# A Helical Minibinder Meets a Bacillus TPR Domain

We start with an 88-residue helical minibinder, lying against the helices of a TPR domain protein from Bacillus.

Here is the target: MEHLLKQAIKLRNEKKYAQSKEMLIGLTNFTKDAEVLYQCAWIHDVMGLETEAVPYYEQAIANGLDGESLCGAYIGLGSTYRCIGNMKRQLQY

And here is the starting design: MSEDDREARRLFRRIADFAERYTGSSESSLRIFVVAMSIDSDEEAERVFRSFFPDRSLEEARKLFKALYEVLDRRAERKLEERRRRRR

Folding the sequences together gives this model.
């Protein structure tokens, strides 16, 4: 499991986003590990799939994410909420 | 890691320290700031802060939240601008 997680992160760093996302979604079918969920949120966020990233960030936090990853999850979630809110305000006019 | 990300992490650490000082739990207080970021109403956001922070700490809480809010809002705007550029 940890090997596959490291491989998915490597793919993201190589900007192979679709492959990384597919692998991380697959991993979430086998585990509710907080770090796996956080990385799944991150790959969706970086691909501009903000509404899909939100539940993964929230699940990661709920499942006991800690340390620097917890900080990153709150920053990512907060930024995603702001991004979604900015889109709604633009559409109102 | 962008400069906005570094600033957000510094503010986040300050918010956690502040919150632990007044509530005894940095985890619970981080949830308060996340909830506040989903709020579109100034009146409701104020109600949330009043429900979690004692009166004497409210001004500091508002300053920390506003600082973090502005950093994250800049980050969100940059992402939206980059998305528009890719469509051109």
């Amino acid at each position: 499991m940890e090997h596959l997680l490291k491989q998915a992160i490597k793919l993201r760093n190589e900007k192979k986003y679709a492959q990384s996302k597919e692998m991380l979604i697959g991993l979430t079918n086998f585990t509710k590990d907080a770090e796996v969920l956080y990385q799944c949120a991150w790959i969706h966020d970086v691909m501009g799939l903000e509404t899909e990233a939100v539940p993964y960030y929230e699940q990661a936090i709920a499942n006991g994410l800690d340390g620097e990853s917890l900080c990153g999850a709150y920053i990512g979630l907060g930024s995603t909420y702001r991004c979604i809110g900015n889109m709604k305000r633009q559409l109102q006019y | 890691m962008s400069e906005d990300d570094r600033e957000a992490r510094r503010l986040f650490r300050r918010i956690a320290d502040f919150a632990e000082r007044y509530t005894g739990s940095s985890e619970s207080s981080l949830r308060i700031f996340v909830v506040a970021m989903s709020i579109d109403s100034d009146e409701e956001a104020e109600r949330v802060f009043r429900s979690f922070f004692p009166d004497r700490s409210l001004e500091e809480a508002r300053k920390l939240f506003k600082a973090l809010y502005e950093v994250l809002d800049r980050r969100a705007e940059r992402k939206l601008e980059e998305r528009r550029r890719r469509r051109r």

Every structure and binding outcome here is a computed prediction, not a measurement.

On the binder's first helix, Ala8, Arg9 and Phe12 cover the target's Cys71, Tyr74 and Ile75, while Arg9 and Arg13 pair with target Glu68. The second helix lies along the target from Tyr74 to Tyr81. The fourth runs past target Ser79, Arg82 and Cys83, then brings its own Lys79 and Arg83 to an acidic patch formed by target Asp45 and Glu50. Each round makes one mutation in the best design so far.

## The charged side chains around the interface

We begin by changing glutamate 77 to tyrosine on the binder's fourth helix, where the glutamate only grazes target Asn86. The mutation makes predicted binding essentially no different. The tyrosine finds no lasting partner, and binder Ser38 loses its contact with target Tyr81. Position 77 probably contributes little with either side chain, and we keep the starting design.

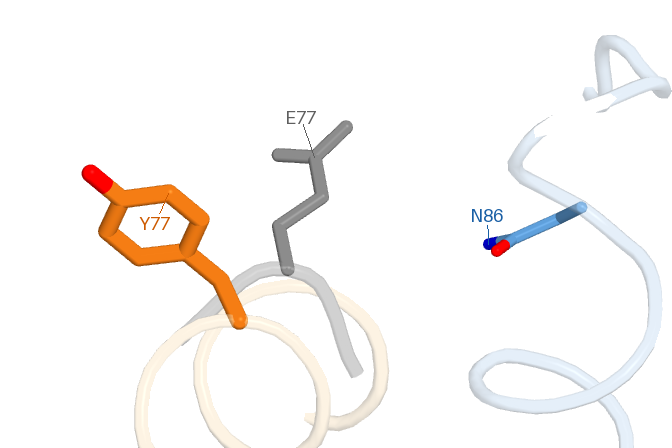
Glutamate 77 to tyrosine beside target Asn86, with the old side chain in gray, the new one in orange and the target in blue. These views use one predicted model apiece and draw its polar contacts as dashes; the discussion ignores those that don't recur across predictions.

On the same helix, we next change lysine 79 to leucine. The lysine forms salt bridges with target Asp45 and Glu50, and hydrogen-bonds to the backbone of that aspartate. The computed call for this mutation is a loss, and the variant cannot be placed on the target with confidence. A likely reason is that leucine offers the acidic patch neither a charge nor a side-chain hydrogen bond.

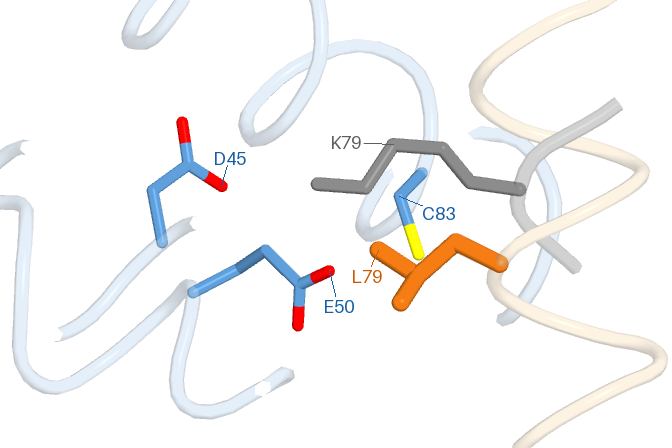
Lysine 79 to leucine, with target Asp45, Glu50 and Cys83.

Now take arginine 9 to isoleucine, on the first helix. The arginine holds target Glu68 through a salt bridge and a hydrogen bond to its backbone, and rests against target Cys71 and Ile75. For this binder, the mutation is predicted to hinder binding. No reliable arrangement of the complex emerges. Isoleucine is nonpolar enough for packing, but presumably cannot replace arginine's reach and charge.

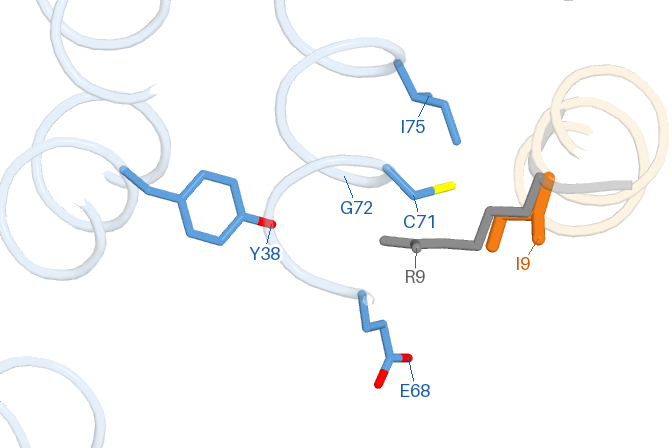
Arginine 9 to isoleucine, with target Glu68, Cys71 and Ile75 among the residues shown.

Back on the fourth helix, we change aspartate 73 to histidine, replacing a salt-bridge partner of target Arg82. Our model estimates that binding hardly changes. The histidine only brushes the arginine, but binder Asp40 now forms a salt bridge with it, which may make up the difference.

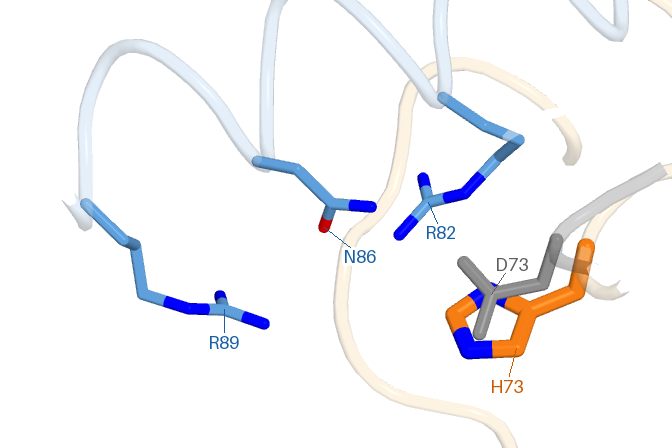
Aspartate 73 to histidine, with target Arg82, Asn86 and Arg89.

The next round changes glutamate 27 to arginine on the second helix, where the glutamate has only a glancing contact with target Tyr74. Built from the starting design, this variant is predicted to be neither stronger nor weaker. The arginine hydrogen-bonds to the backbone of target Leu65, while binder Tyr69 loses its hydrogen bond to target Arg82. Perhaps these changes cancel.

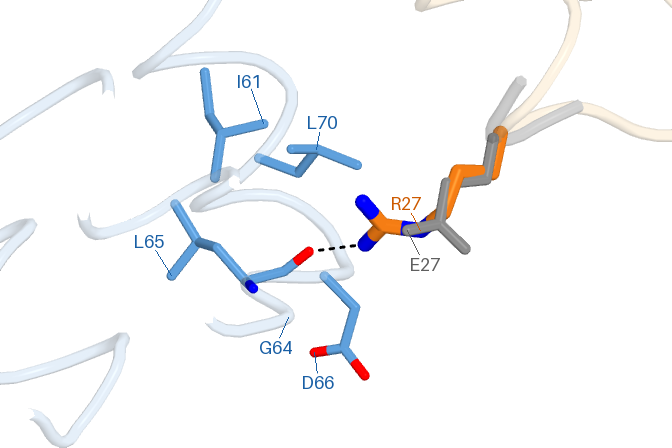
Glutamate 27 to arginine, with target Leu65 and nearby Ile61, Gly64, Asp66 and Leu70.

## The central face and its surroundings

Consider leucine 72 to glutamate. This leucine, on the fourth helix, nestles against target Ile75, Gly78 and Ser79. The modelled interaction loses strength against the best design so far, and the binder's placement becomes uncertain. Burying a carboxylate means stripping away its water, and this uncharged patch probably offers too little in return.

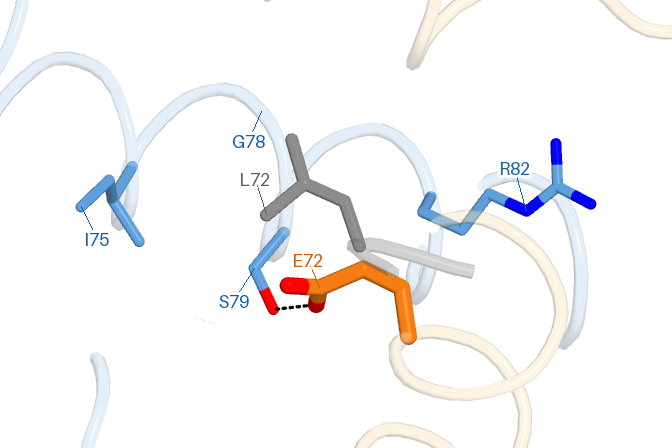
Leucine 72 to glutamate, with target Ile75, Gly78, Ser79 and Arg82.

In the loop after the second helix, we change aspartate 40 to glutamate. The aspartate just reaches target Arg89. The mutation leaves predicted binding about where it was. The longer side chain skims target Gly85 and Lys88 instead, apparently trading one marginal interaction for another while keeping the same charge.

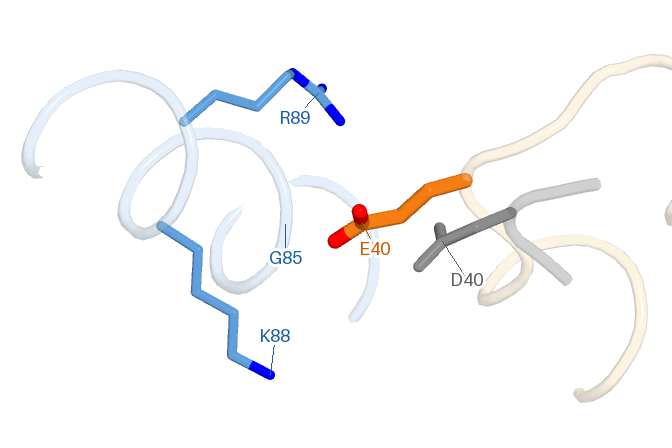
Aspartate 40 to glutamate, with target Gly85, Lys88 and Arg89.

Phenylalanine 49 to methionine takes us to the third helix, and to a residue with no persistent target contact. The predicted result is no real change. Methionine does not engage the target either, which may be why. Elsewhere, target Arg82 gains a hydrogen bond with the backbone of binder Ile39 and loses the one with binder Tyr69.

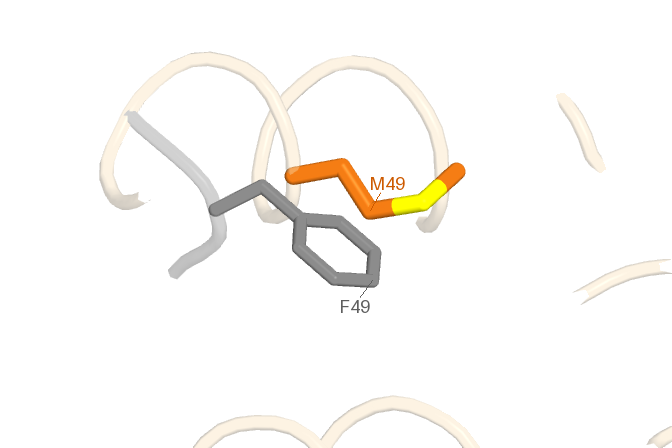
Phenylalanine 49 to methionine, with no target residue near enough to draw.

Next comes alanine 76 to tyrosine, on the fourth helix, where the alanine sits against target Arg82 and Cys83. For this binder, the mutation is computed to be about neutral. The ring contacts target Glu50, Ser79, Thr80 and Cys83, and binder Phe33 meets target Tyr74. However, binder Val34 leaves target Leu77, and binder Tyr69 again loses its hydrogen bond. There seems to be room for bulk, but no net reward. The starting design stays.

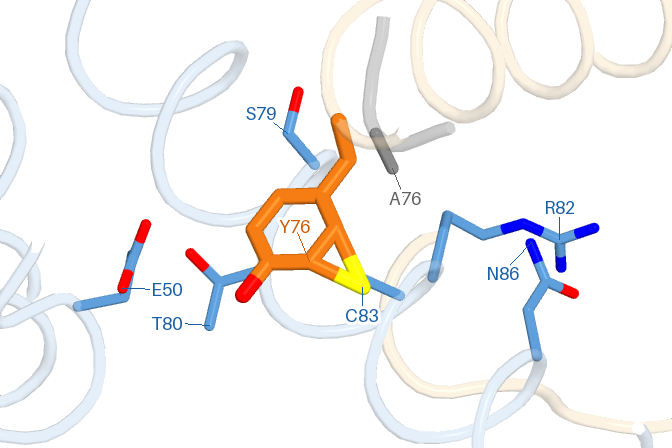
Alanine 76 to tyrosine, with target Glu50, Ser79, Thr80, Arg82, Cys83 and Asn86.

On the first helix, we change phenylalanine 12 to isoleucine. The phenylalanine lies against target Cys71 and Tyr74. Our model estimates that the mutation boosts binding, so we carry it forward. Isoleucine contacts target Tyr74 and Ile75, and binder Phe33 also settles on that tyrosine. Meanwhile, binder Val34 leaves target Tyr74 and Leu77, and binder Tyr69 gives up its hydrogen bond. The smaller, branched side chain may simply fit this nonpolar patch better.

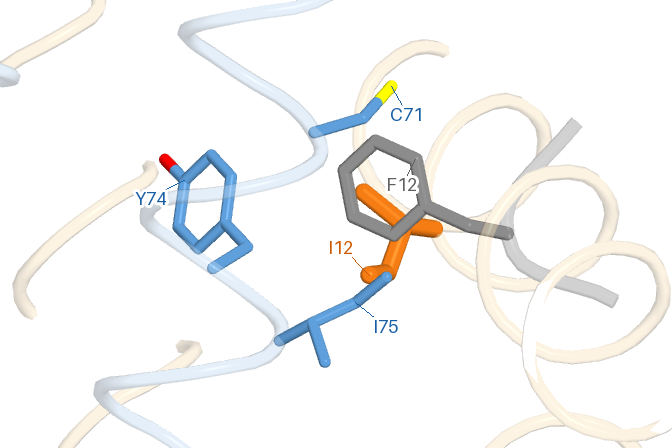
Phenylalanine 12 to isoleucine, with target Cys71, Tyr74 and Ile75.

## The ends and edges of the interface

With Ile12 in the binder, we change leucine 80 to lysine, far along the fourth helix, where the leucine touches target Cys83. Set beside the best design so far, this variant is predicted to be the weaker binder. The lysine makes no stable contact and the binder shifts, returning its Val34 to target Tyr74 and Leu77. The leucine's nonpolar contact may help seat this end of the helix.

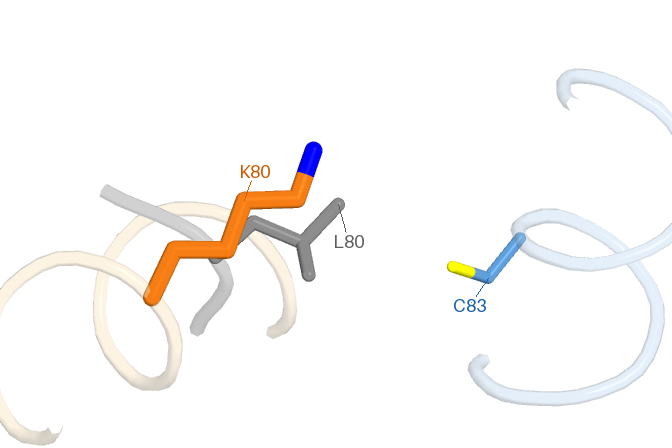
Leucine 80 to lysine, with target Cys83.

We return to the first helix for arginine 9 to asparagine. The arginine still engages target Glu68, Cys71 and Ile75. The modelled interaction loses a great deal of strength, and there is no trustworthy pose to inspect. Like isoleucine, asparagine lacks the positive charge. It also offers less nonpolar surface, so both of arginine's roles may matter.

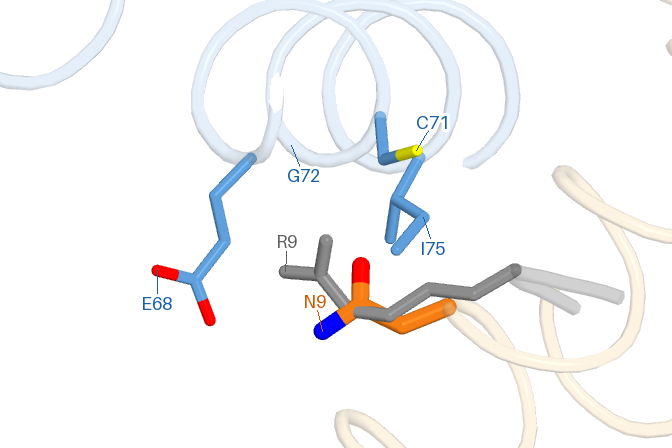
Arginine 9 to asparagine, with target Glu68, Cys71, Gly72 and Ile75.

One helical turn earlier, we change aspartate 5 to proline. The aspartate makes only faint contact with target Ile75. The mutation makes predicted binding much weaker, and the docking is left unresolved. So faint a contact hardly explains this. Proline restricts the backbone and lacks an amide hydrogen, so it may disturb the helix that presents the binder's Ala8, Arg9 and Ile12.

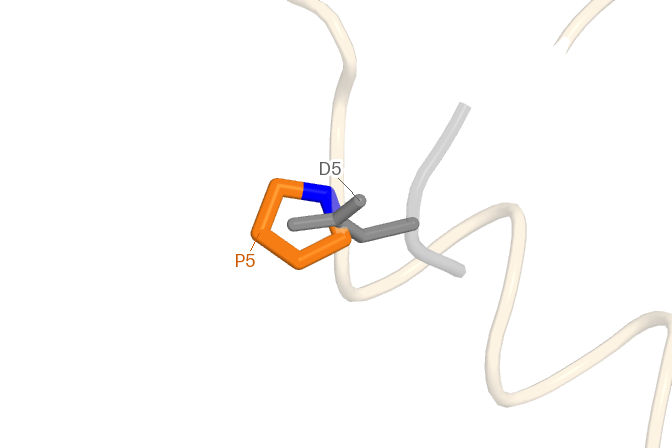
Aspartate 5 to proline, with no target residue close enough to show.

On the second helix, we try serine 29 to aspartate, where the serine lightly touches target Tyr74. The computed call is a loss. The aspartate has no steady partner on the target, and the contacts offer no clear explanation. The best design so far still carries only the Ile12 mutation.

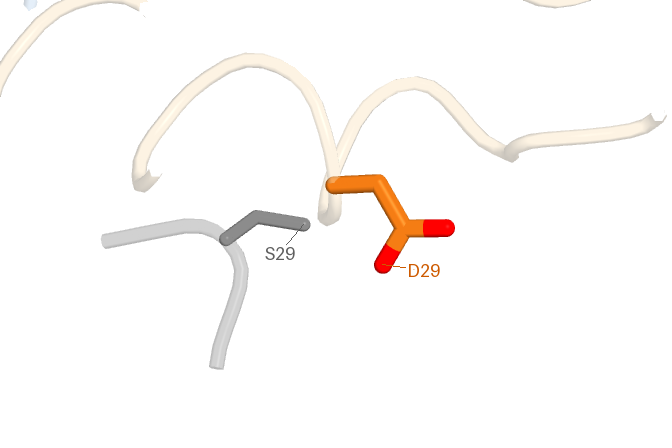
Serine 29 to aspartate, with no target residue within drawing range.

## Around the target's Arg82

We revisit the fourth helix with alanine 76 to valine. In the current design, the alanine rests on target Cys83. The mutation is predicted to be roughly neutral for binding. Valine reaches target Ser79 and Arg82 as well, but as with tyrosine, wider contact seems to bring no advantage. We keep the alanine.

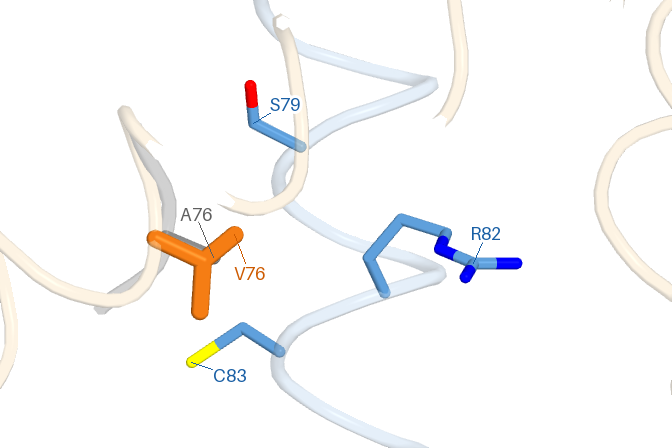
Alanine 76 to valine, with target Ser79, Arg82 and Cys83.

Earlier on that helix, we change tyrosine 69 to lysine. The tyrosine leans on target Arg82, by now without a hydrogen bond. Our model estimates that the mutation greatly boosts binding, and we keep it. The lysine also lies against that arginine, bringing like charges close together. Binder Ile12 picks up target Cys71, and binder Val34 regains target Tyr74 and Leu77 as binder Phe33 lets go. Target Glu68 loses its backbone hydrogen bond with binder Arg9 and its salt bridge with binder Arg13. Repacking may contribute, but the local contacts do not explain the gain.

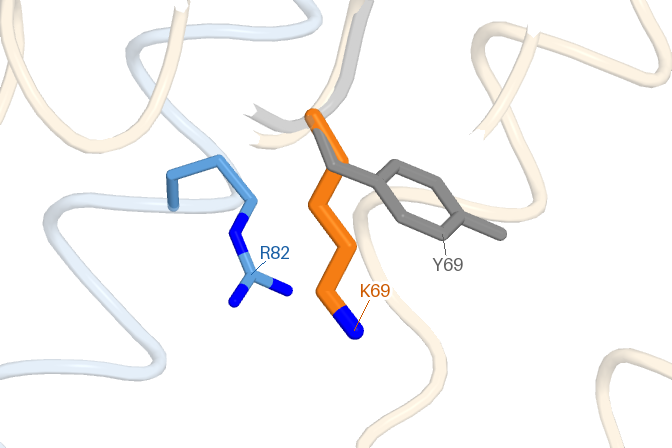
Tyrosine 69 to lysine, with target Arg82.

## The interface as a whole

The best design overall combines phenylalanine 12 to isoleucine with tyrosine 69 to lysine. Its interface is confidently modelled, and it is predicted to bind far better than the starting design.

Here is its sequence: MSEDDREARRLIRRIADFAERYTGSSESSLRIFVVAMSIDSDEEAERVFRSFFPDRSLEEARKLFKALKEVLDRRAERKLEERRRRRR

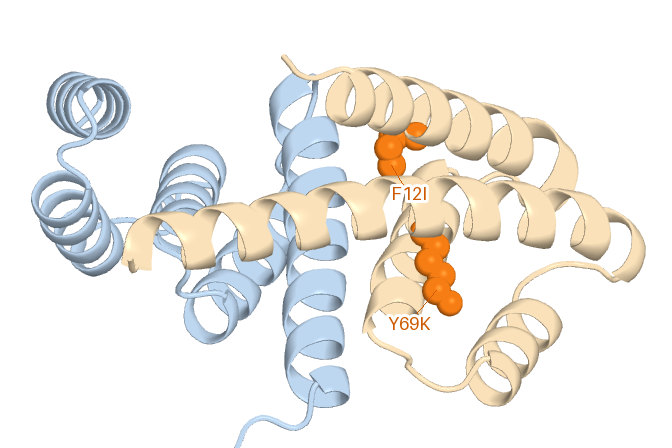
The final complex, with the target in pale blue, the binder in pale orange and the mutated side chains, Ile12 and Lys69, as orange spheres.

So what does this target want? The predictions favor long, positive side chains at both ends of the interface: binder Arg9 for target Glu68, and binder Lys79 for target Asp45 and Glu50. They also favor nonpolar packing, with binder Ile12 near target Cys71, binder Leu72 over target Gly78 and Ser79, and binder Leu80 on target Cys83. At binder position 69, they strongly prefer lysine to tyrosine, though that is tested only alongside Ile12 and the reason is unclear.

Binder positions 27, 40, 49, 73, 76 and 77 tolerate the mutations tried, with no predicted gain. The predictions argue against removing the charge at binder position 9 or 79, putting a charged residue in place of leucine 72 or 80, and introducing proline at 5 or aspartate at 29.